# Designing a nanobody against a Micrococcaceae DNA ligase family protein

The target is an ATP-dependent DNA ligase family profile domain-containing protein from Micrococcaceae.

Target sequence, possibly a single domain of the protein: MKWDGFRTVCLVGTGGVSLMSRQNKDLGRYFPDLVVAAAEQIPPGCVVDGEAVIWSGGRLDFDALQRRLVTSKAALPALVRELPASFVAFDVLAVAGHDTRMVPLSERRALLEELARDWSAPLTSPP

Starting nanobody, numbered sequentially rather than by an antibody scheme: EVQLVESGGGLVQAGGSLRLSCVASGIDISDDWLAWYRQPPGNERDWVATIYYERKSYADSVKGRFTVSRDNAKNTLYLQMNSLEPEDTATYYCWDADWQIWGQGTLVTVSS

Here is the predicted structure of the unmutated complex.
């Protein structure tokens, strides 16, 4: 499934959660809702590859995501409440502190499905 | 060595047009979330336009007058500005969300 979202890597450590662009730049200030959710639902030692998206009206909303990325610090909390984000996971790059990138894709997918079994919004992992 | 450089600003009469360019060096912007911002004199930076692949979005104040585009072969982001008004006077900046970097800006002055 193709998502119109902003590609991000979620790193969960004992010191907190980092949401990183593909170029390793911190996106956490744009998605405090996702940082909180990841801290609550993803165990430390995991690195999850996915996209930040916004659902509106039952579909992916490019303009809402764009607004999130350009909103001032002062206006951001209201926007988070109005147009909450989701994290759509499609791969796992580390589990329990161990790099999984050399693991076959089918096994990484099974690990992701196990990790995501009890997730609730805003975390999702489509089939 | 990694930078975005805007050009094409200048003085233009109201009703005129300008095309701004933002050339990236040291990075490849082909798949990046790219935007234009502007900072009017004495004010904060305001968002103007965004492009991500084939998707484009604009601030209400510029819809129908400005068009964002890019040429991946030239590693360049563009802003075509038509029907310019004095309120469009600002320093225009390009921004790459994936790299979290800004250009240095190009000044556009629109006279009556």
């Amino acid at each position: 499934m193709k998502w119109d979202g902003f590609r991000t890597v979620c790193l969960v450590g004992t010191g907190g959660v980092s949401l990183m662009s593909r170029q390793n730049k911190d996106l956490g200030r744009y998605f405090p809702d996702l940082v909180v959710a990841a801290a609550e639902q993803i165990p430390p030692g995991c690195v999850v590859d996915g996209e930040a998206v916004i659902w509106s009206g039952g579909r992916l909303d490019f303009d809402a995501l764009q607004r999130r990325l350009v909103t001032s610090k002062a206006a951001l909390p209201a926007l988070v409440r109005e147009l909450p984000a989701s994290f759509v996971a499609f791969d796992v790059l580390a589990v329990a502190g161990h790099d999984t990138r050399m693991v076959p894709l089918s096994e990484r997918r099974a690990l992701l499905e196990e990790l995501a079994r009890d997730w609730s919004a805003p975390l999702t992992s489509p089939p | 060595e990694v930078q975005l450089v805007e050009s094409g600003g200048g003085l233009v009469q109201a009703g005129g047009s300008l095309r701004l360019s933002c050339v990236a060096s040291g990075i490849d912007i082909s798949d990046d979330w790219l935007a234009w911002y502007r900072q009017p004199p004495g004010n904060e930076r305001d968002w103007v336009a965004t492009i991500y692949y084939e998707r484009k979005s604009y601030a209400d104040s510029v819809k129908g007058r400005f068009t964002v585009s890019r040429d991946n072969a030239k590693n360049t982001l563009y802003l075509q500005m038509n029907s310019l008004e004095p309120e469009d006077t600002a320093t225009y900046y390009c921004w790459d969300a994936d790299w979290q970097i800004w250009g240095q800006g190009t000044l556009v002055t629109v006279s009556s």

Every structure and outcome here is a computed prediction, and nothing rests on a binding measurement.

## 1. Y to G at position 53

What happens when the binder gives up a whole aromatic side chain in CDR2, with Y to G at position 53? Computed binding goes up, and the G53 design becomes the running best.

Neither Y53 nor G53 holds a lasting contact with the target, so the effect appears indirect. Binder Y37 gains a hydrogen bond to target Q66, and binder T50 now packs against target F62. Target V70 gains binder W95 as a partner and loses binder W47. The flexible backbone of glycine may let the surrounding residues settle differently.

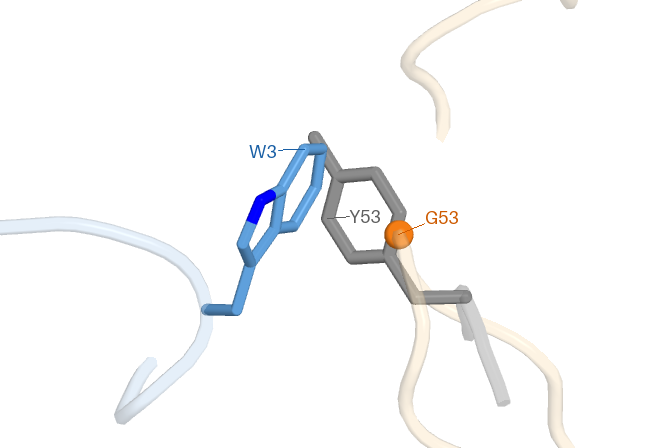
Y to G at position 53 near target W3, with the old side chain in gray, the new one in orange and target residues in blue. In every panel, a dashed line is a polar contact in that particular model; the text goes by what most predictions agree on, which may be fewer bonds.

## 2. D to F at position 98

Can a ring stand in for an acid in CDR3, with D to F at position 98? The variant scores far below the running best and is dropped.

Binder D98 packs against target F6, hydrogen-bonds through its backbone to target S21 and forms a salt bridge with target R22. With F98, the model cannot place the binder reliably. Phenylalanine has no charge to pair with arginine, which is a plausible reason.

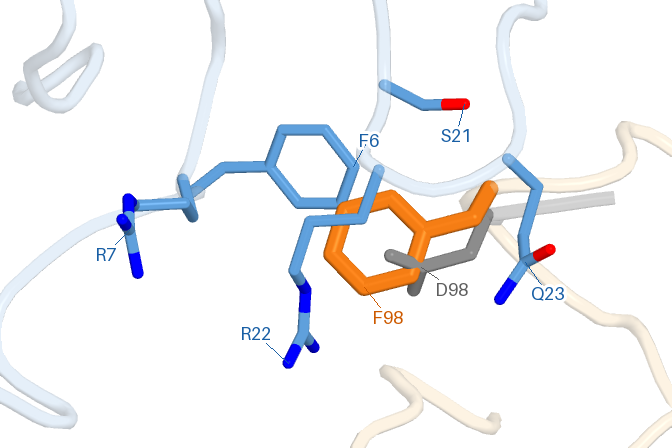
D to F at position 98, overlaid on the earlier pose, with target F6, R7, S21, R22 and Q23.

## 3. R to Y at position 55

How does CDR2 respond to R to Y at position 55? The design comes out behind in the prediction, so the running best keeps R55.

The arginine lies against target W3 and F62 and makes a salt bridge with target D4. Tyrosine keeps the F62 contact and hydrogen-bonds to the side chain and backbone of target D63, but it gives up W3 and D4. Binder T50 and S57 also lose their packing on F62. The new hydrogen bonds apparently do not repay those losses.

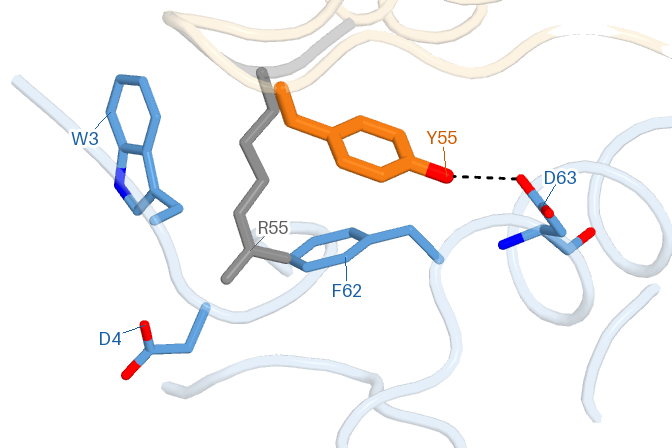
R to Y at position 55, with target W3, D4, F62 and D63.

## 4. D to N at position 31

What does removing a charge from CDR1 do, with D to N at position 31? Computed binding stays about level with the running best, and D31 is retained.

Both residues hydrogen-bond to target R22 through their own backbone. Swapping the acid for an amide leaves that backbone intact, which probably explains the indifference.

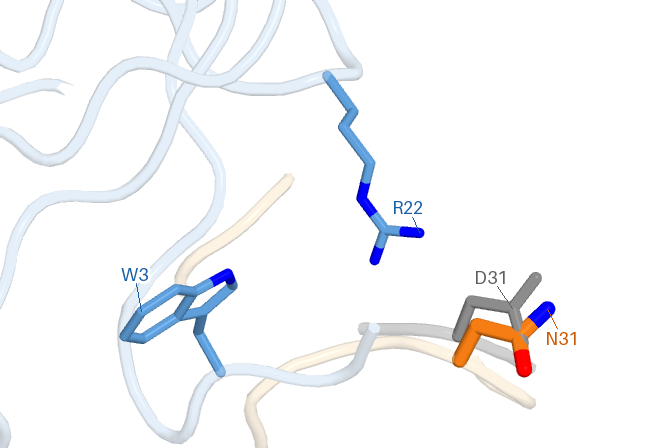
D to N at position 31, with target W3 and R22.

## 5. Y to F at position 52

Suppose CDR2 sheds just a hydroxyl, with Y to F at position 52: what follows? By the model, the variant is far less likely to bind than the running best, and it is set aside.

In the running best, Y52 packs against target W3 and F62, whereas F52 yields no dependable complex. The hydroxyl bonds to the backbone of target G5 in the starting design, but that bond is not among its steady contacts in the running best. Since phenylalanine could offer similar packing, the contacts do not explain this large drop.

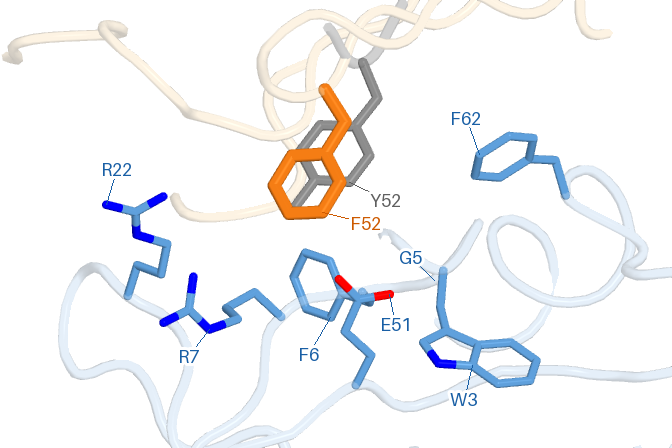
Y to F at position 52, with target W3, G5, F6, R7, R22, E51 and F62.

## 6. D to Y at position 98

Does a ring with a polar tip suit CDR3, as in D to Y at position 98? Computed binding goes down sharply, and the running best stands.

No trustworthy pose emerges to replace the contacts of D98 with target F6, S21 and R22. Tyrosine can form hydrogen bonds, but its neutral hydroxyl seems a poor substitute for a carboxylate beside R22.

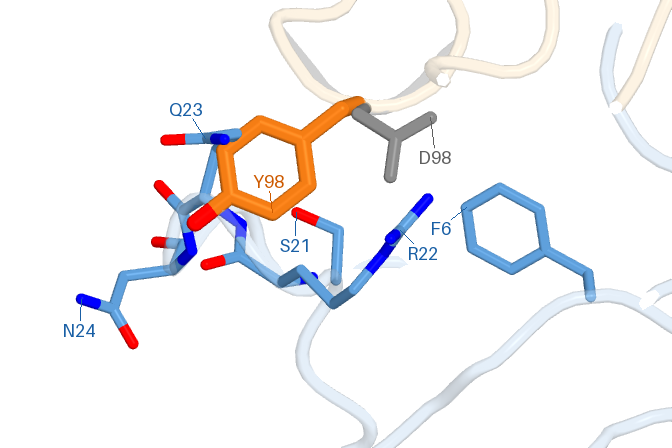
D to Y at position 98, overlaid on the earlier pose, with target F6, S21, R22, Q23 and N24.

## 7. R to F at position 55

What about a purely nonpolar ring in CDR2, with R to F at position 55? This design scores far below the running best and is not kept.

R55 combines packing on target W3 and F62 with a charge pair to target D4. Phenylalanine could supply only packing, and the model finds no convincing arrangement for it. It also lacks the hydroxyl of Y55, whose bonds to target D63 may have softened that earlier loss.

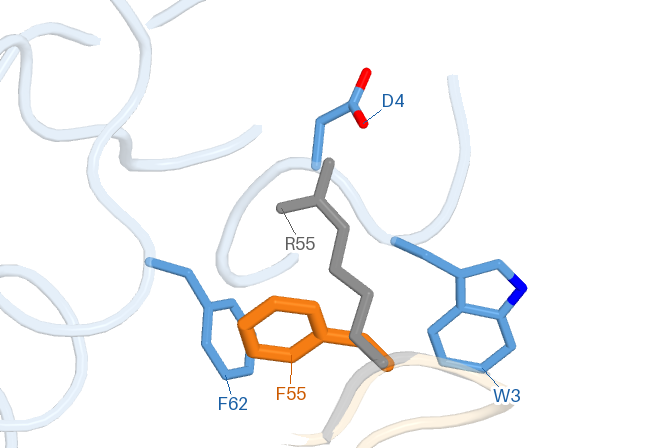
R to F at position 55, overlaid on the earlier pose, with target W3, D4 and F62.

## 8. D to T at position 98

How does a small polar residue fare in CDR3, with D to T at position 98? It comes out far behind the running best in the prediction, so D98 stays.

The binder's placement becomes uncertain, leaving no new contacts to inspect. Threonine is close to aspartate in size but cannot form the salt bridge with target R22. This suggests that bulk alone does not account for the results with rings, and that charge matters.

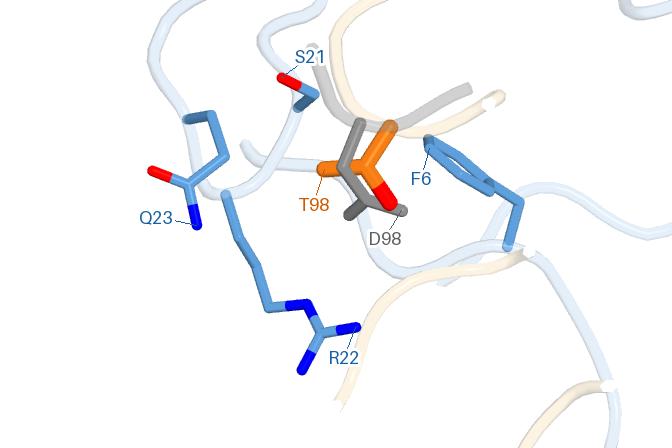
D to T at position 98, overlaid on the earlier pose, with target F6, S21, R22 and Q23.

## 9. D to W at position 98

Where does the largest side chain take the design, with D to W at position 98? The model rates it far less likely to bind than the running best, which is unchanged.

In principle, tryptophan could stack against target F6 or R22, both partners of D98. No reliable complex is predicted, however, so extra surface apparently cannot replace the acid in this part of CDR3.

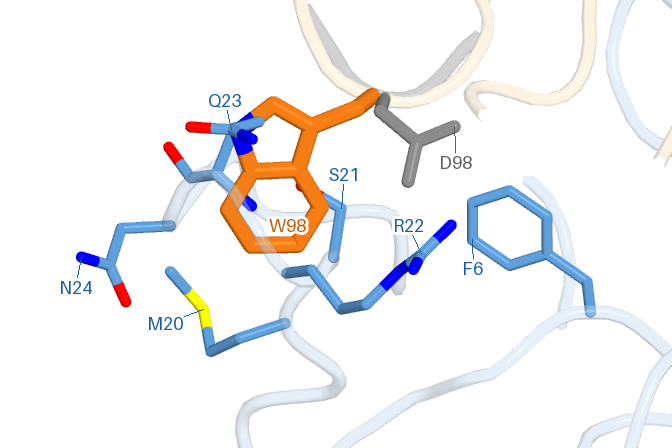
D to W at position 98, overlaid on the earlier pose, with target F6, M20, S21, R22, Q23 and N24.

## 10. R to W at position 55

Would that same ring suit CDR2, with R to W at position 55? Computed binding goes down steeply from the running best, and the change is discarded.

Target W3 and F62 offer aromatic neighbors, yet the model settles on no clear binding mode. Tyrosine, phenylalanine and tryptophan all remove the positive charge facing target D4, making the lost salt bridge a likely common cause.

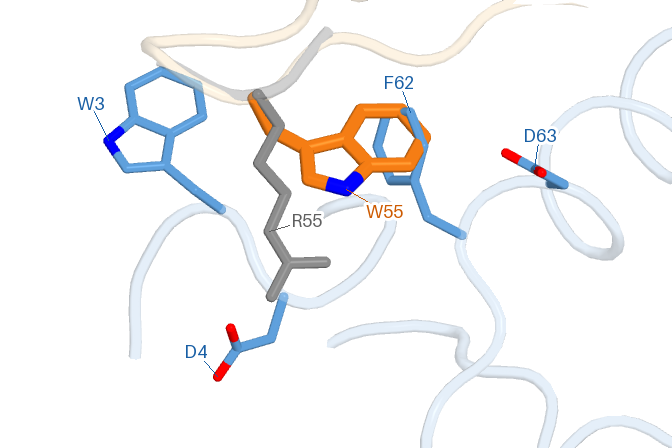
R to W at position 55, overlaid on the earlier pose, with target W3, D4, F62 and D63.

## 11. T to F at position 50

What comes of enlarging a CDR2 residue that faces a target helix, with T to F at position 50? The variant scores below the running best, so T50 remains.

Threonine packs against target F62 and Q66 and hydrogen-bonds to Q66. Phenylalanine still touches Q66 and reaches target L69 and V70, but it loses F62 and the hydrogen bond. Binder W33 and Y37 lose their bonds to Q66 too, and Y37 leaves V70. Binder W47 and W95 gain packing on target V70 and Y30, respectively, but this seems too little to offset stripping Q66 of its polar partners.

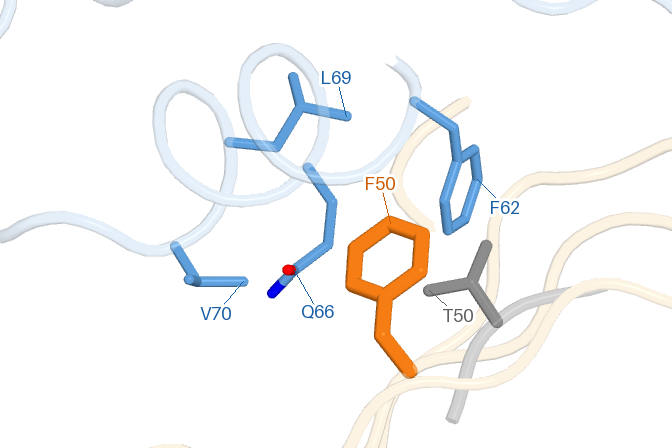
T to F at position 50, with target F62, Q66, L69 and V70.

## 12. Y to V at position 52

Can a short, branched side chain take the place of a CDR2 ring, with Y to V at position 52? The design comes out ahead in the prediction and becomes the running best, carrying V52 and G53.

Valine keeps the packing on target F62 and lets go of target W3. Binder D32 gains packing and a hydrogen bond with target Q23, and binder R55 now packs against target D4. Meanwhile, binder S57 loses its bond to target D63, and binder A97 and Q100 part from target F6 and K25, respectively. A smaller residue may allow a favorable shift of the interface, though the contacts leave the contrast with F52 unresolved.

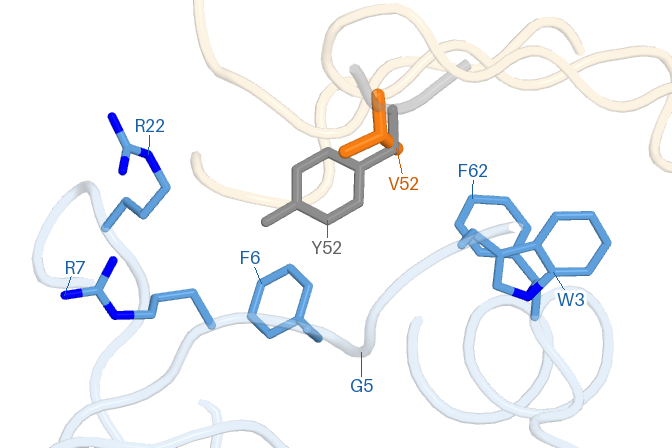
Y to V at position 52, with target W3, G5, F6, R7, R22 and F62.

## 13. T to S at position 50

What is the effect of trimming a methyl group from CDR2, with T to S at position 50? By the model, this variant is far less likely to bind than the running best, and threonine is kept.

Serine preserves the hydrogen bond and packing with target Q66 but loses target F62. Farther away, binder D32 trades target Q23 for a salt bridge with target R22, which also gains a backbone bond from binder D31 and loses packing from binder D98. Binder A97 returns to target F6. The methyl may help seat CDR2 against F62, although these mixed shifts only partly explain so large a fall.

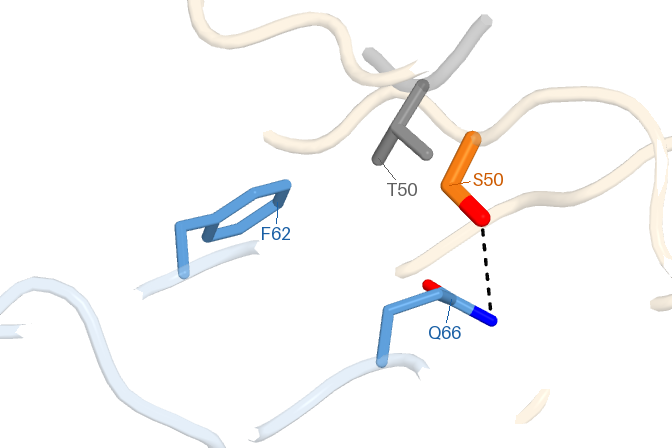
T to S at position 50, with target F62 and Q66.

## 14. D to T at position 98 alongside V52

With V52 now in place, how does D to T at position 98 turn out? It again scores far below the running best and is dropped.

Here D98 packs against target F6, R22 and Q23 and keeps its backbone bond to target S21, without a steady salt bridge. T98 nevertheless leaves the model unable to position the binder with confidence. An acid near R22 may be valuable even without a close charge pair.

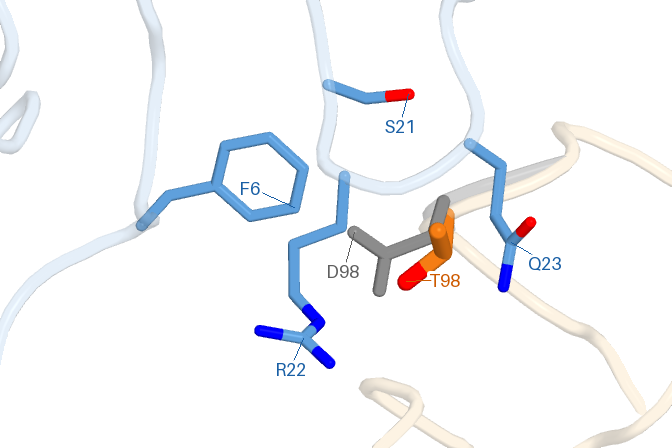
D to T at position 98, laid onto the earlier design's pose, beside target F6, S21, R22 and Q23.

## 15. W to D at position 99

What does another acid in CDR3 bring, with W to D at position 99? The variant comes out far behind in the prediction, and the running best retains W99.

Tryptophan hydrogen-bonds to target Q23 and rests against both Q23 and target K25. Aspartate might have paired with the lysine, but no credible pose results. This stretch of target loop seems to prefer the broad face and hydrogen-bond donor of the indole.

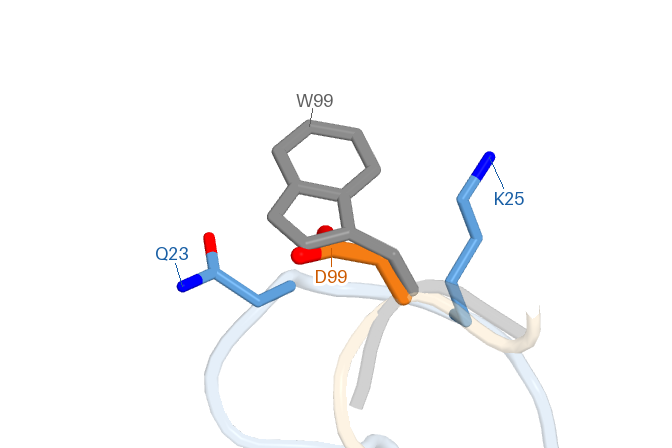
W to D at position 99, overlaid on the earlier pose, with target Q23 and K25.

## 16. W to I at position 95

Does a smaller hydrophobic residue serve in CDR3, with W to I at position 95? Computed binding goes down by a wide margin, leaving the running best as it is.

W95 covers L69 and V70 on the target helix, while the I95 design has no well-defined placement. Isoleucine is chemically suited to those partners, so the likely problem is its shorter reach or different shape.

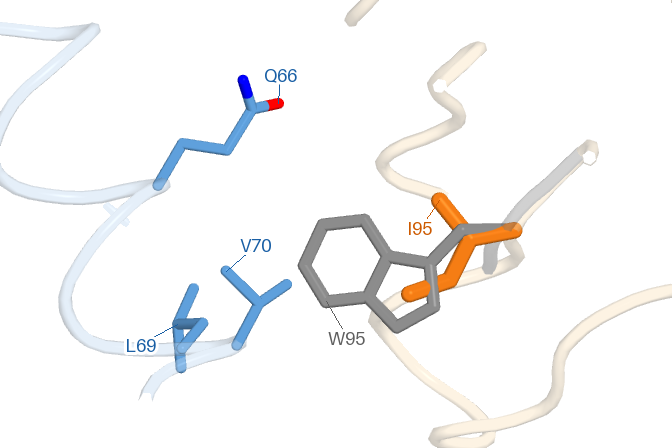
W to I at position 95, overlaid on the earlier pose, with target Q66, L69 and V70.

## 17. D to E at position 98

What if the CDR3 acid grows by one carbon, with D to E at position 98? The design is more likely to bind, by the model, and takes over as the running best.

Glutamate keeps the packing on target F6, R22 and Q23 and the backbone bond to target S21, and it adds a hydrogen bond to the backbone of R22. Binder D31 regains its backbone bond to R22 and binder D32 its salt bridge, while binder W47 loses contact with target Q66. The longer side chain probably carries the same charge to a better spot on the loop.

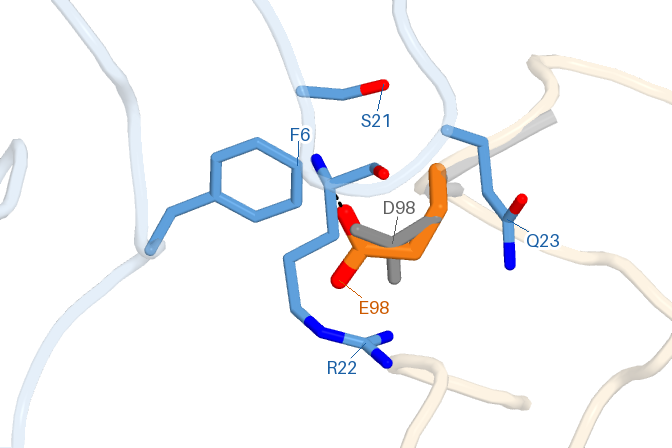
D to E at position 98, with target F6, S21, R22 and Q23.

## What this target wants from a binder

The best design overall combines Y to V at position 52, Y to G at position 53 and D to E at position 98. It scores far above the starting nanobody, and its interface is predicted with confidence.

Final sequence: EVQLVESGGGLVQAGGSLRLSCVASGIDISDDWLAWYRQPPGNERDWVATIVGERKSYADSVKGRFTVSRDNAKNTLYLQMNSLEPEDTATYYCWDAEWQIWGQGTLVTVSS

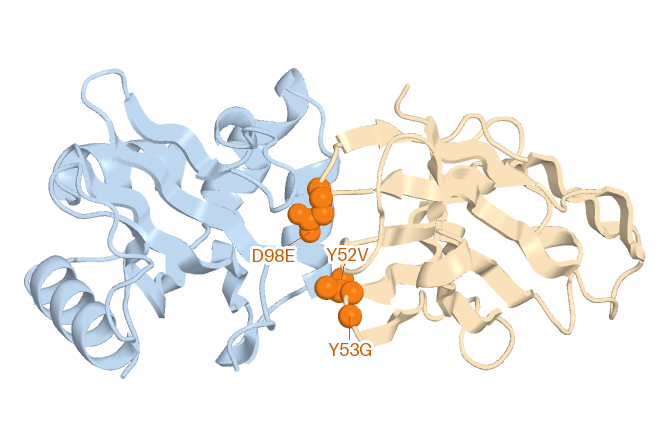
The whole final complex, with the target in pale blue, the binder in pale orange and the side chains that differ from the start as orange spheres.

Along the target loop from S21 to K25, the predictions favor an acid at binder position 98, preferably glutamate, with tryptophan at 99. Binder D32 also pairs with target R22, whereas position 31 works through its backbone and accepts D or N.

Along the target helix from F62 to V70, they favor hydrophobic packing that leaves Q66 with hydrogen-bond partners. Binder W33 and Y37, neither of which is varied here, provide such bonds together with T50, while the large ring of binder W95 covers L69 and V70. In CDR2, the preferred residues are a compact valine at 52, glycine at 53 and a positive arginine at 55 facing target D4.

The predictions disfavor rings or threonine at binder position 98, rings at 55, phenylalanine at 50 or 52, serine at 50, isoleucine at 95 and aspartate at 99.